The starting design was a nanobody set against an ABM domain-containing protein from Gammaproteobacteria. Its CDR3 loop lay across a helical face of the target, while CDR1 reached a neighboring strand. None of the binders described here was made or assayed, so every structure and every effect on binding is a prediction.

The target sequence was: MTQQQPVTHLAFIRASNGRSAELGVRLRDLLEPSLRAPGCLSFSVQRSQVDADLWLLSGSWSDERAMSGYFASPTLDVFGELVQERVVSSLDLHTFA

The starting nanobody was: EVQLVESGGGLVQPGRSLTLSCAASGFRLSFFALGWYRQAPGKQRELVAAIGDSSRTYADSVKGRFTISRDNAKNSIYLQMNSLRPEDTALYYCAIGFAYLSDSVYRYKVFYWGQGTQVTVSS

Residues are numbered sequentially along each chain, not by an antibody scheme. The binder's Phe98, Tyr100, Phe111 and Tyr112 covered a largely hydrophobic surface that included target Phe71, Leu76, Phe79 and Val83. Binder Lys109 formed a salt bridge with target Asp77, and binder Phe31 and Phe32 rested on the strand. This design was the first reference, the best so far, on which substitutions were made and against which they were judged.

Round one changed binder phenylalanine 31, which lay against target Ser90, to tyrosine. Predicted binding was essentially unchanged, and the reference stayed. The binder shifted, bringing Tyr31 onto target Leu93 and Thr95. It gained backbone hydrogen bonds elsewhere, but its Phe98 left target Leu76 and Leu91, so the gains and losses may have cancelled.

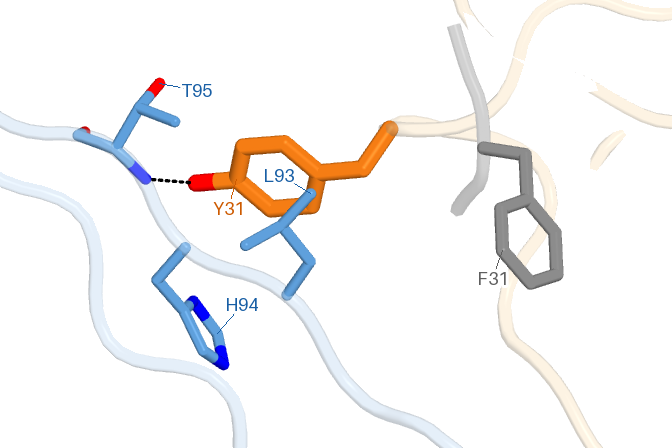
Phenylalanine 31 to tyrosine beside target Leu93, His94 and Thr95, with the old binder overlaid on the new pose, the old side chain gray, the new one orange and target residues blue. Each close-up shows one of several predicted models, with close polar atoms joined by dashes; the description keeps to bonds found in a majority of the models.

In round two, binder serine 102, a CDR3 residue hydrogen-bonded to target Ser68, became glutamine. The substitution was predicted to be tolerated, but was not kept. Gln102 found no lasting partner, suggesting that the serine's hydrogen bond contributed little.

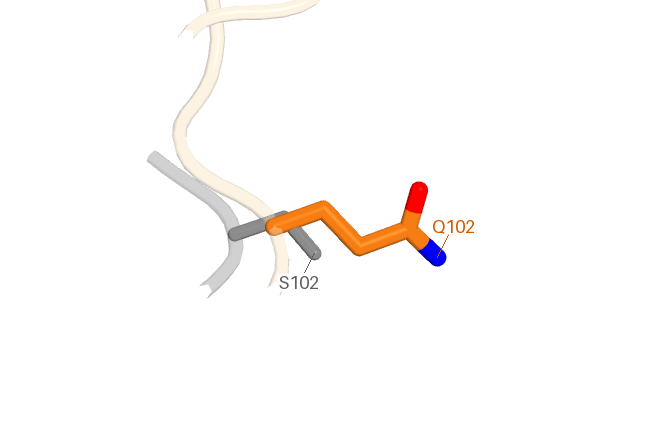
Serine 102 to glutamine, with the old binder overlaid on the new pose and no target residue near enough to show.

Round three took the same serine 102 to valine, again removing the hydroxyl that bonded to target Ser68. There was no real predicted gain or loss, and serine stayed. Val102 only grazed target Glu64 and Ser68. A surface hydrogen bond competes with water, which may be why this one was dispensable.

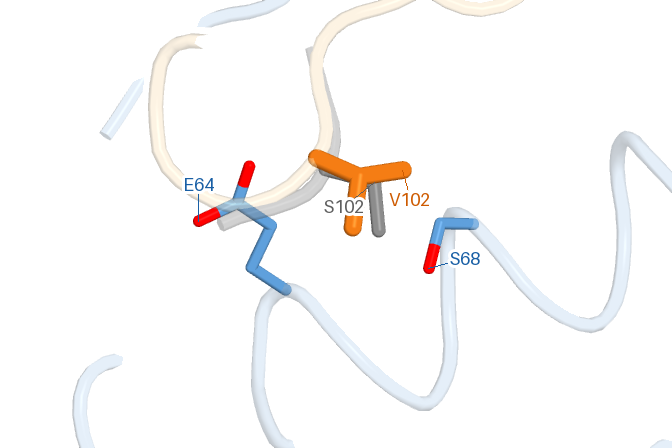
Serine 102 to valine, near target Glu64 and Ser68.

Round four changed both phenylalanine 98 and serine 102 of the binder to aspartate. The ring had nestled among target Phe71, Leu76, Leu91 and Leu93, while the serine bonded to Ser68. The result was a large predicted loss, and the variant could not be placed reliably on the target. Burying a charge among hydrophobic residues was a likely cause, although Asp102 might also have repelled target Glu64, and neither substitution was tried alone.

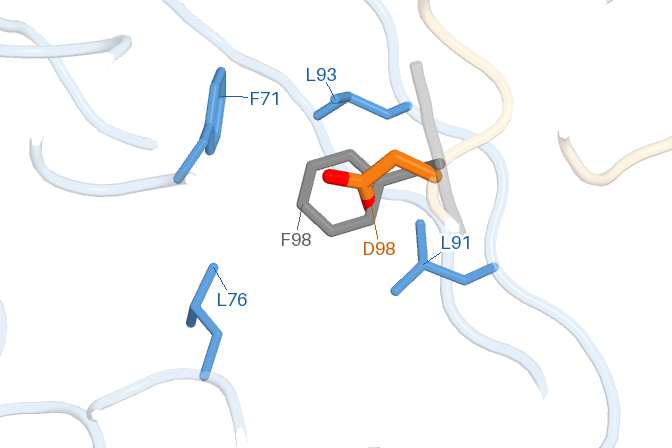
Phenylalanine 98 to aspartate, overlaid on the earlier pose among target Phe71, Leu76, Leu91 and Leu93.

Binder phenylalanine 111, which covered target Phe79, Gly80 and Val83, went to serine in round five. Predicted binding was greatly reduced, and no convincing pose emerged. A small polar side chain presumably could not replace the broad nonpolar cover that the ring gave this helix.

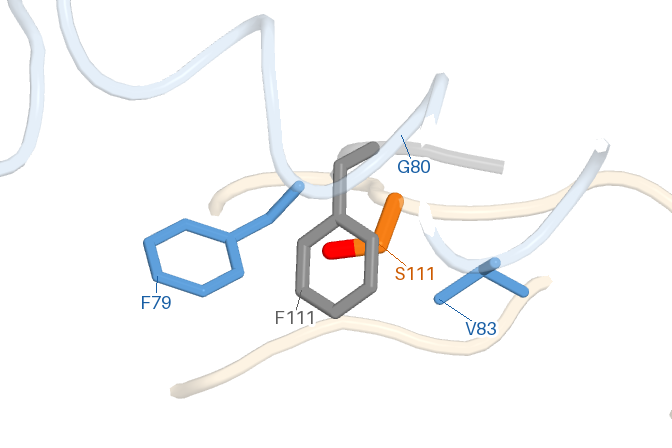
Phenylalanine 111 to serine, facing target Phe79, Gly80 and Val83.

Round six changed binder phenylalanine 31 to glycine, removing the side chain that leaned on target Ser90. This brought a large predicted gain, and the variant became the reference. Gly31 made a backbone-to-backbone hydrogen bond with target Leu91. Losing the ring and gaining flexibility probably let CDR1 approach closely enough to pair with the strand's main chain.

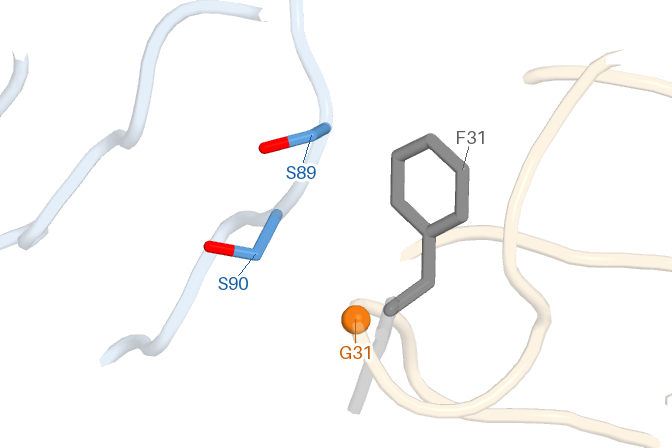
Phenylalanine 31 to glycine near target Ser89 and Ser90, with the old binder overlaid on the new pose.

Round seven combined two binder substitutions, aspartate 103 to proline and phenylalanine 111 to valine. Asp103 had a backbone hydrogen bond to target Glu64, though their negative charges sat close together, and Phe111 now lay on target Phe79 and Leu91. The pair was predicted to be damaging. Pro103 held no steady contact, Val111 met target Phe79 and Gly80 but not Leu91, and binder Tyr100 and Lys109 lost contacts too. Any relief of charge repulsion was apparently outweighed, but the blame could not be divided.

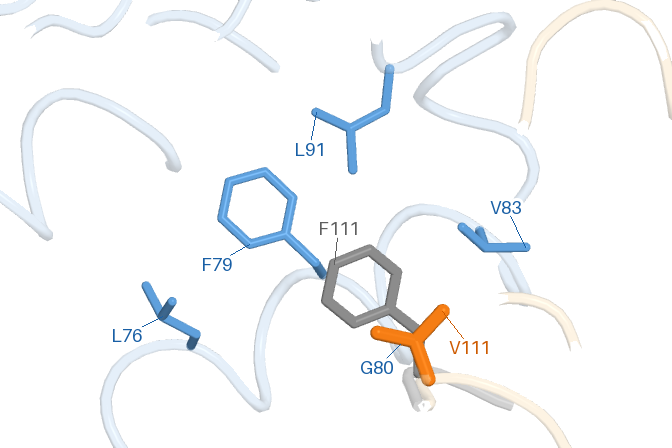
Phenylalanine 111 to valine, with target Leu76, Phe79, Gly80, Val83 and Leu91.

In round eight, binder phenylalanine 32 was cut back to alanine. In the reference its ring touched target Val83, Ser89, Ser90 and Leu91. Predicted binding was reduced. Ala32 scarcely reached Leu91, and although binder Phe27 settled onto the strand, that seemingly did not make up for the missing ring.

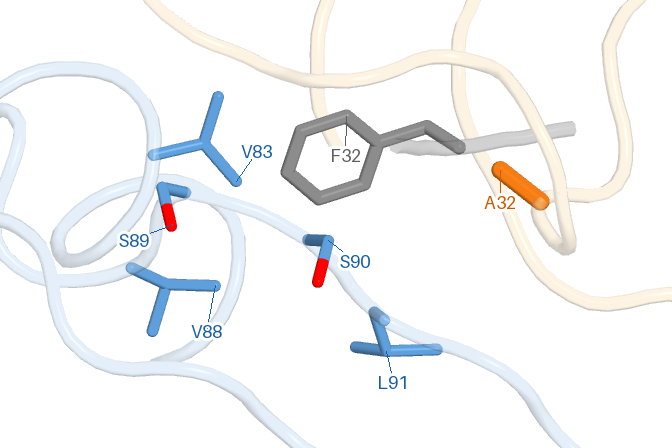
Phenylalanine 32 to alanine, beside target Val83 and the strand from Val88 to Leu91.

Round nine paired binder glycine 52 to serine with phenylalanine 111 to valine. The glycine, in CDR2, had no regular contact with the target, whereas the ring lay on target Phe79 and Leu91. A large predicted loss followed. Ser52 also stayed off the target, and Val111 only brushed Phe79 and Gly80. Poorer packing at position 111 was the visible suspect, though an indirect effect of the serine remained possible.

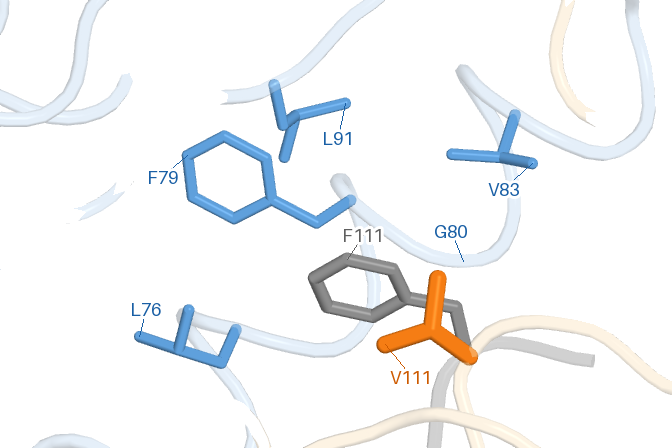
Phenylalanine 111 to valine, shown against target Leu76, Phe79, Gly80, Val83 and Leu91.

Round ten turned binder glycine 26, whose backbone hydrogen-bonded to target Arg86, into tryptophan. This was predicted to be tolerated, without displacing the reference. Trp26 lay against target Val83 and Arg86, perhaps trading the hydrogen bond for packing of similar worth.

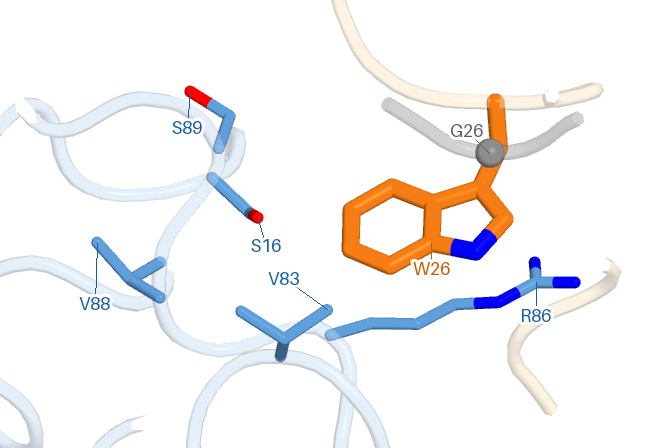
Glycine 26 to tryptophan near target Val83, Arg86, Val88 and Ser89, with the old binder overlaid on the new pose.

Round eleven changed binder glycine 26 to tyrosine and tyrosine 100 to arginine. The glycine had its backbone bond to target Arg86, and Tyr100 rested on target Ser68 and Phe71. Predicted binding was improved, and both substitutions joined Gly31 in a new reference. Tyr26 lay against Arg86, while Arg100 kept only the contact with Ser68. The pose shifted, bringing the binder's framework residues Glu1 and Gln3 into hydrogen bonds with target Gln84, as binder Lys109 lost its bonds to the backbone of target Ala72 and Ser73. Aromatic rings pair well with arginine, and the framework contacts may have helped, but this round alone could credit neither substitution.

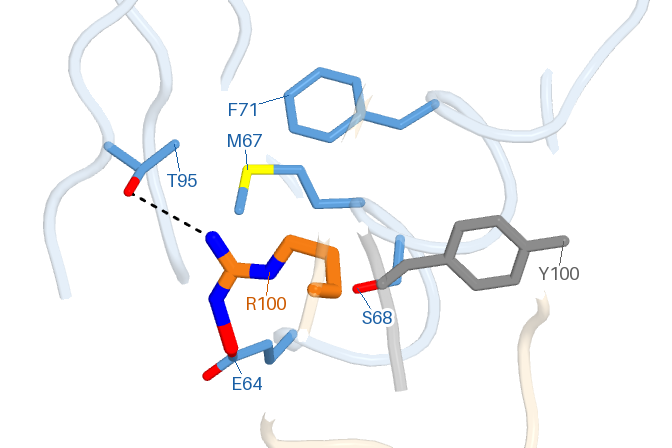
Tyrosine 100 to arginine near target Glu64, Ser68 and Phe71, with the old binder overlaid on the new pose.

Round twelve took binder glycine 31 to aspartate and phenylalanine 98 to methionine. In the shifted pose, Gly31 just skimmed target Leu93, and Phe98 sat on target Phe71, Leu76 and Leu93. The combination was predicted to be severely damaging. It gave no dependable pose, so contacts could not show which change was responsible.

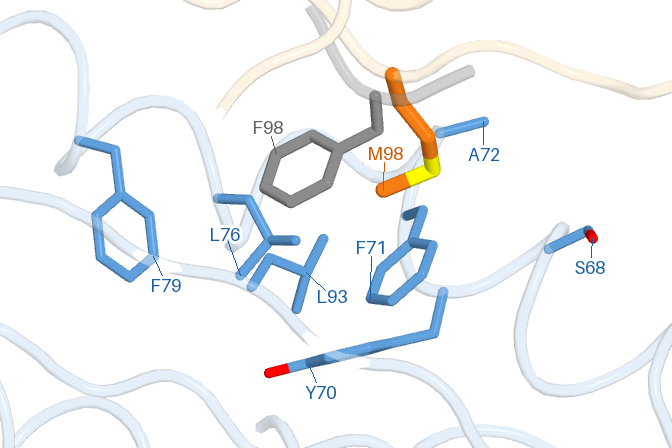
Phenylalanine 98 to methionine, overlaid on the earlier pose near target Phe71, Leu76, Phe79 and Leu93.

Round thirteen made only the binder's glycine 31 to aspartate substitution, next to target Leu93. The predicted loss was again large, with no trustworthy placement. Aspartate was thus enough to account for the previous result, leaving the methionine's effect unknown. It probably crowded the strand or put a charge beside the leucine, consistent with glycine having outdone both aromatic residues here.

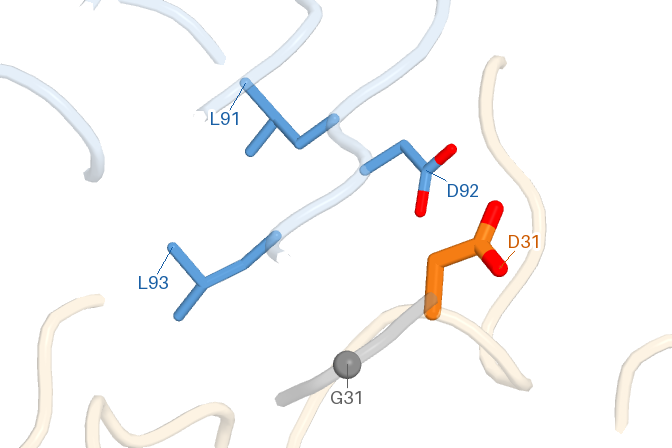
Glycine 31 to aspartate, overlaid on the earlier pose beside target Leu91, Asp92 and Leu93.

In round fourteen, binder tyrosine 108 became phenylalanine and phenylalanine 111 became valine. Tyr108 had no persistent target contact, while Phe111 still spanned target Phe79 and Leu91. Predicted binding was sharply reduced. Phe108 stayed clear of the target, Val111 kept only Phe79, and the framework hydrogen bonds to target Gln84 disappeared. Valine was never tried alone, but its recurrence in losing pairs, together with the serine result, suggested that position 111 needed a large hydrophobic side chain.

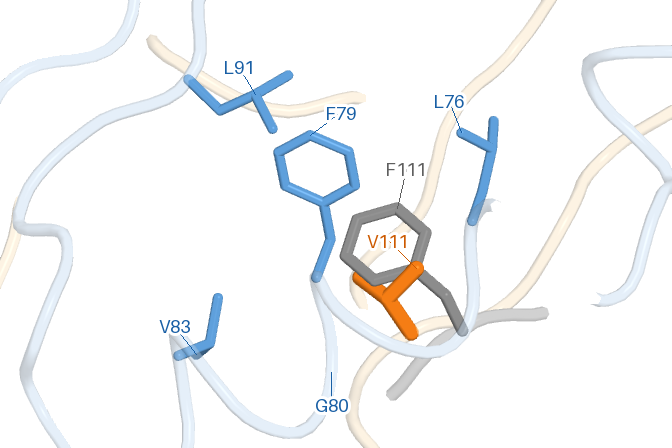
Phenylalanine 111 to valine, amid target Leu76, Phe79, Gly80, Val83 and Leu91.

Round fifteen returned binder tyrosine 26 to glycine and changed phenylalanine 98 to leucine. The tyrosine had touched target Arg86, and the phenylalanine target Phe71, Leu76 and Leu93. The outcome was a predicted loss. Leu98 retained only Phe71, and the binder moved, pairing the backbone of its Gly26 with target Leu91 and giving up the framework bonds to Gln84. Either the thinner packing or the move might have been responsible.

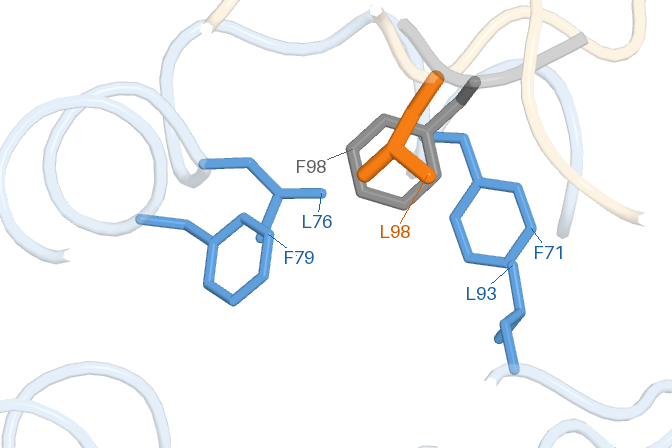
Phenylalanine 98 to leucine, with target Phe71, Leu76, Phe79 and Leu93.

Round sixteen changed binder tyrosine 26 to glycine by itself, taking the ring away from target Arg86. This was predicted to be strongly damaging. The pose shifted again, and neither Gly26's backbone bond to target Leu91 nor a new salt bridge from binder Arg28 to target Asp92 seemed to offset the lost ring and framework contacts. Tyr26 therefore mattered, at least alongside Arg100. The contacts did not explain why the loss had been smaller with Leu98 present.

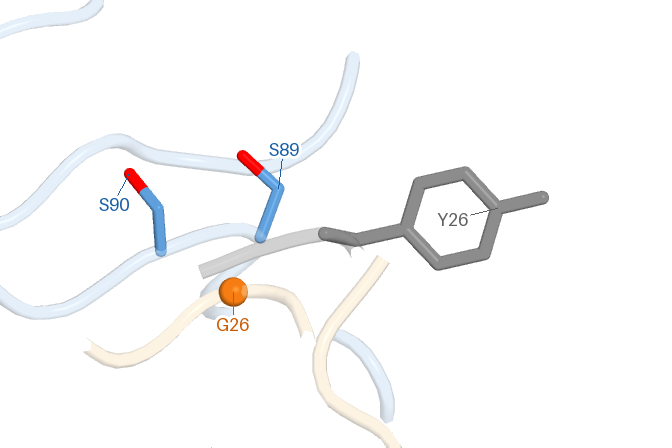
Tyrosine 26 to glycine near target Ser89 and Ser90, with the old binder overlaid on the new pose.

The best design overall was the reference from round eleven, carrying glycine 26 to tyrosine, phenylalanine 31 to glycine and tyrosine 100 to arginine. It showed a large predicted gain over the start, with moderate confidence in the modelled interface.

Its sequence was: EVQLVESGGGLVQPGRSLTLSCAASYFRLSGFALGWYRQAPGKQRELVAAIGDSSRTYADSVKGRFTISRDNAKNSIYLQMNSLRPEDTALYYCAIGFARLSDSVYRYKVFYWGQGTQVTVSS

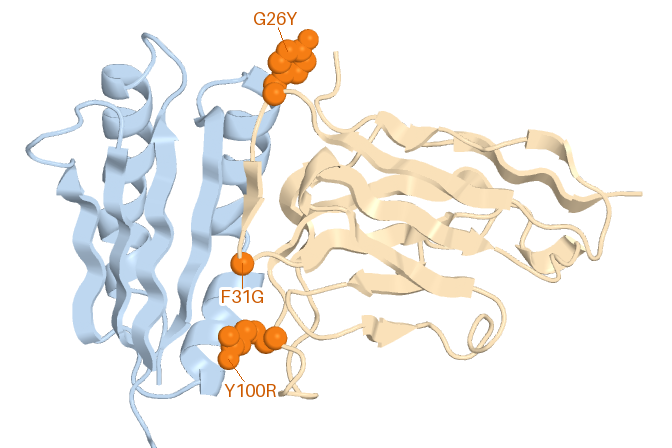
The whole final complex, with the target pale blue, the binder pale orange and the side chains that differ from the start as orange spheres.

The predictions favored a binder that followed the target's strand with its backbone and covered the adjoining hydrophobic surface with aromatic rings. In CDR1, that meant glycine at position 31, which probably made room for binder Arg28 and Ser30 to pair with the main chain of target Ser89, Leu91 and Leu93. It also meant phenylalanine at 32 and tyrosine at 26, the latter against target Arg86 and in the company of Arg100, whose own benefit was never shown.

In CDR3, the predictions favored a large ring at 111, over target Phe79 and Leu91, and probably a hydrophobic residue at 98, over Phe71, Leu76 and Leu93, although that position was never changed alone. Binder Lys109 and Tyr112 engaged target Asp77 and Gln84 in both the starting and final designs but were never varied, while position 102 accepted glutamine or valine. What the predictions argued against was shrinking the binder's side chains at 26, 32 or 111, placing aspartate at 31, and most likely burying a charge at 98.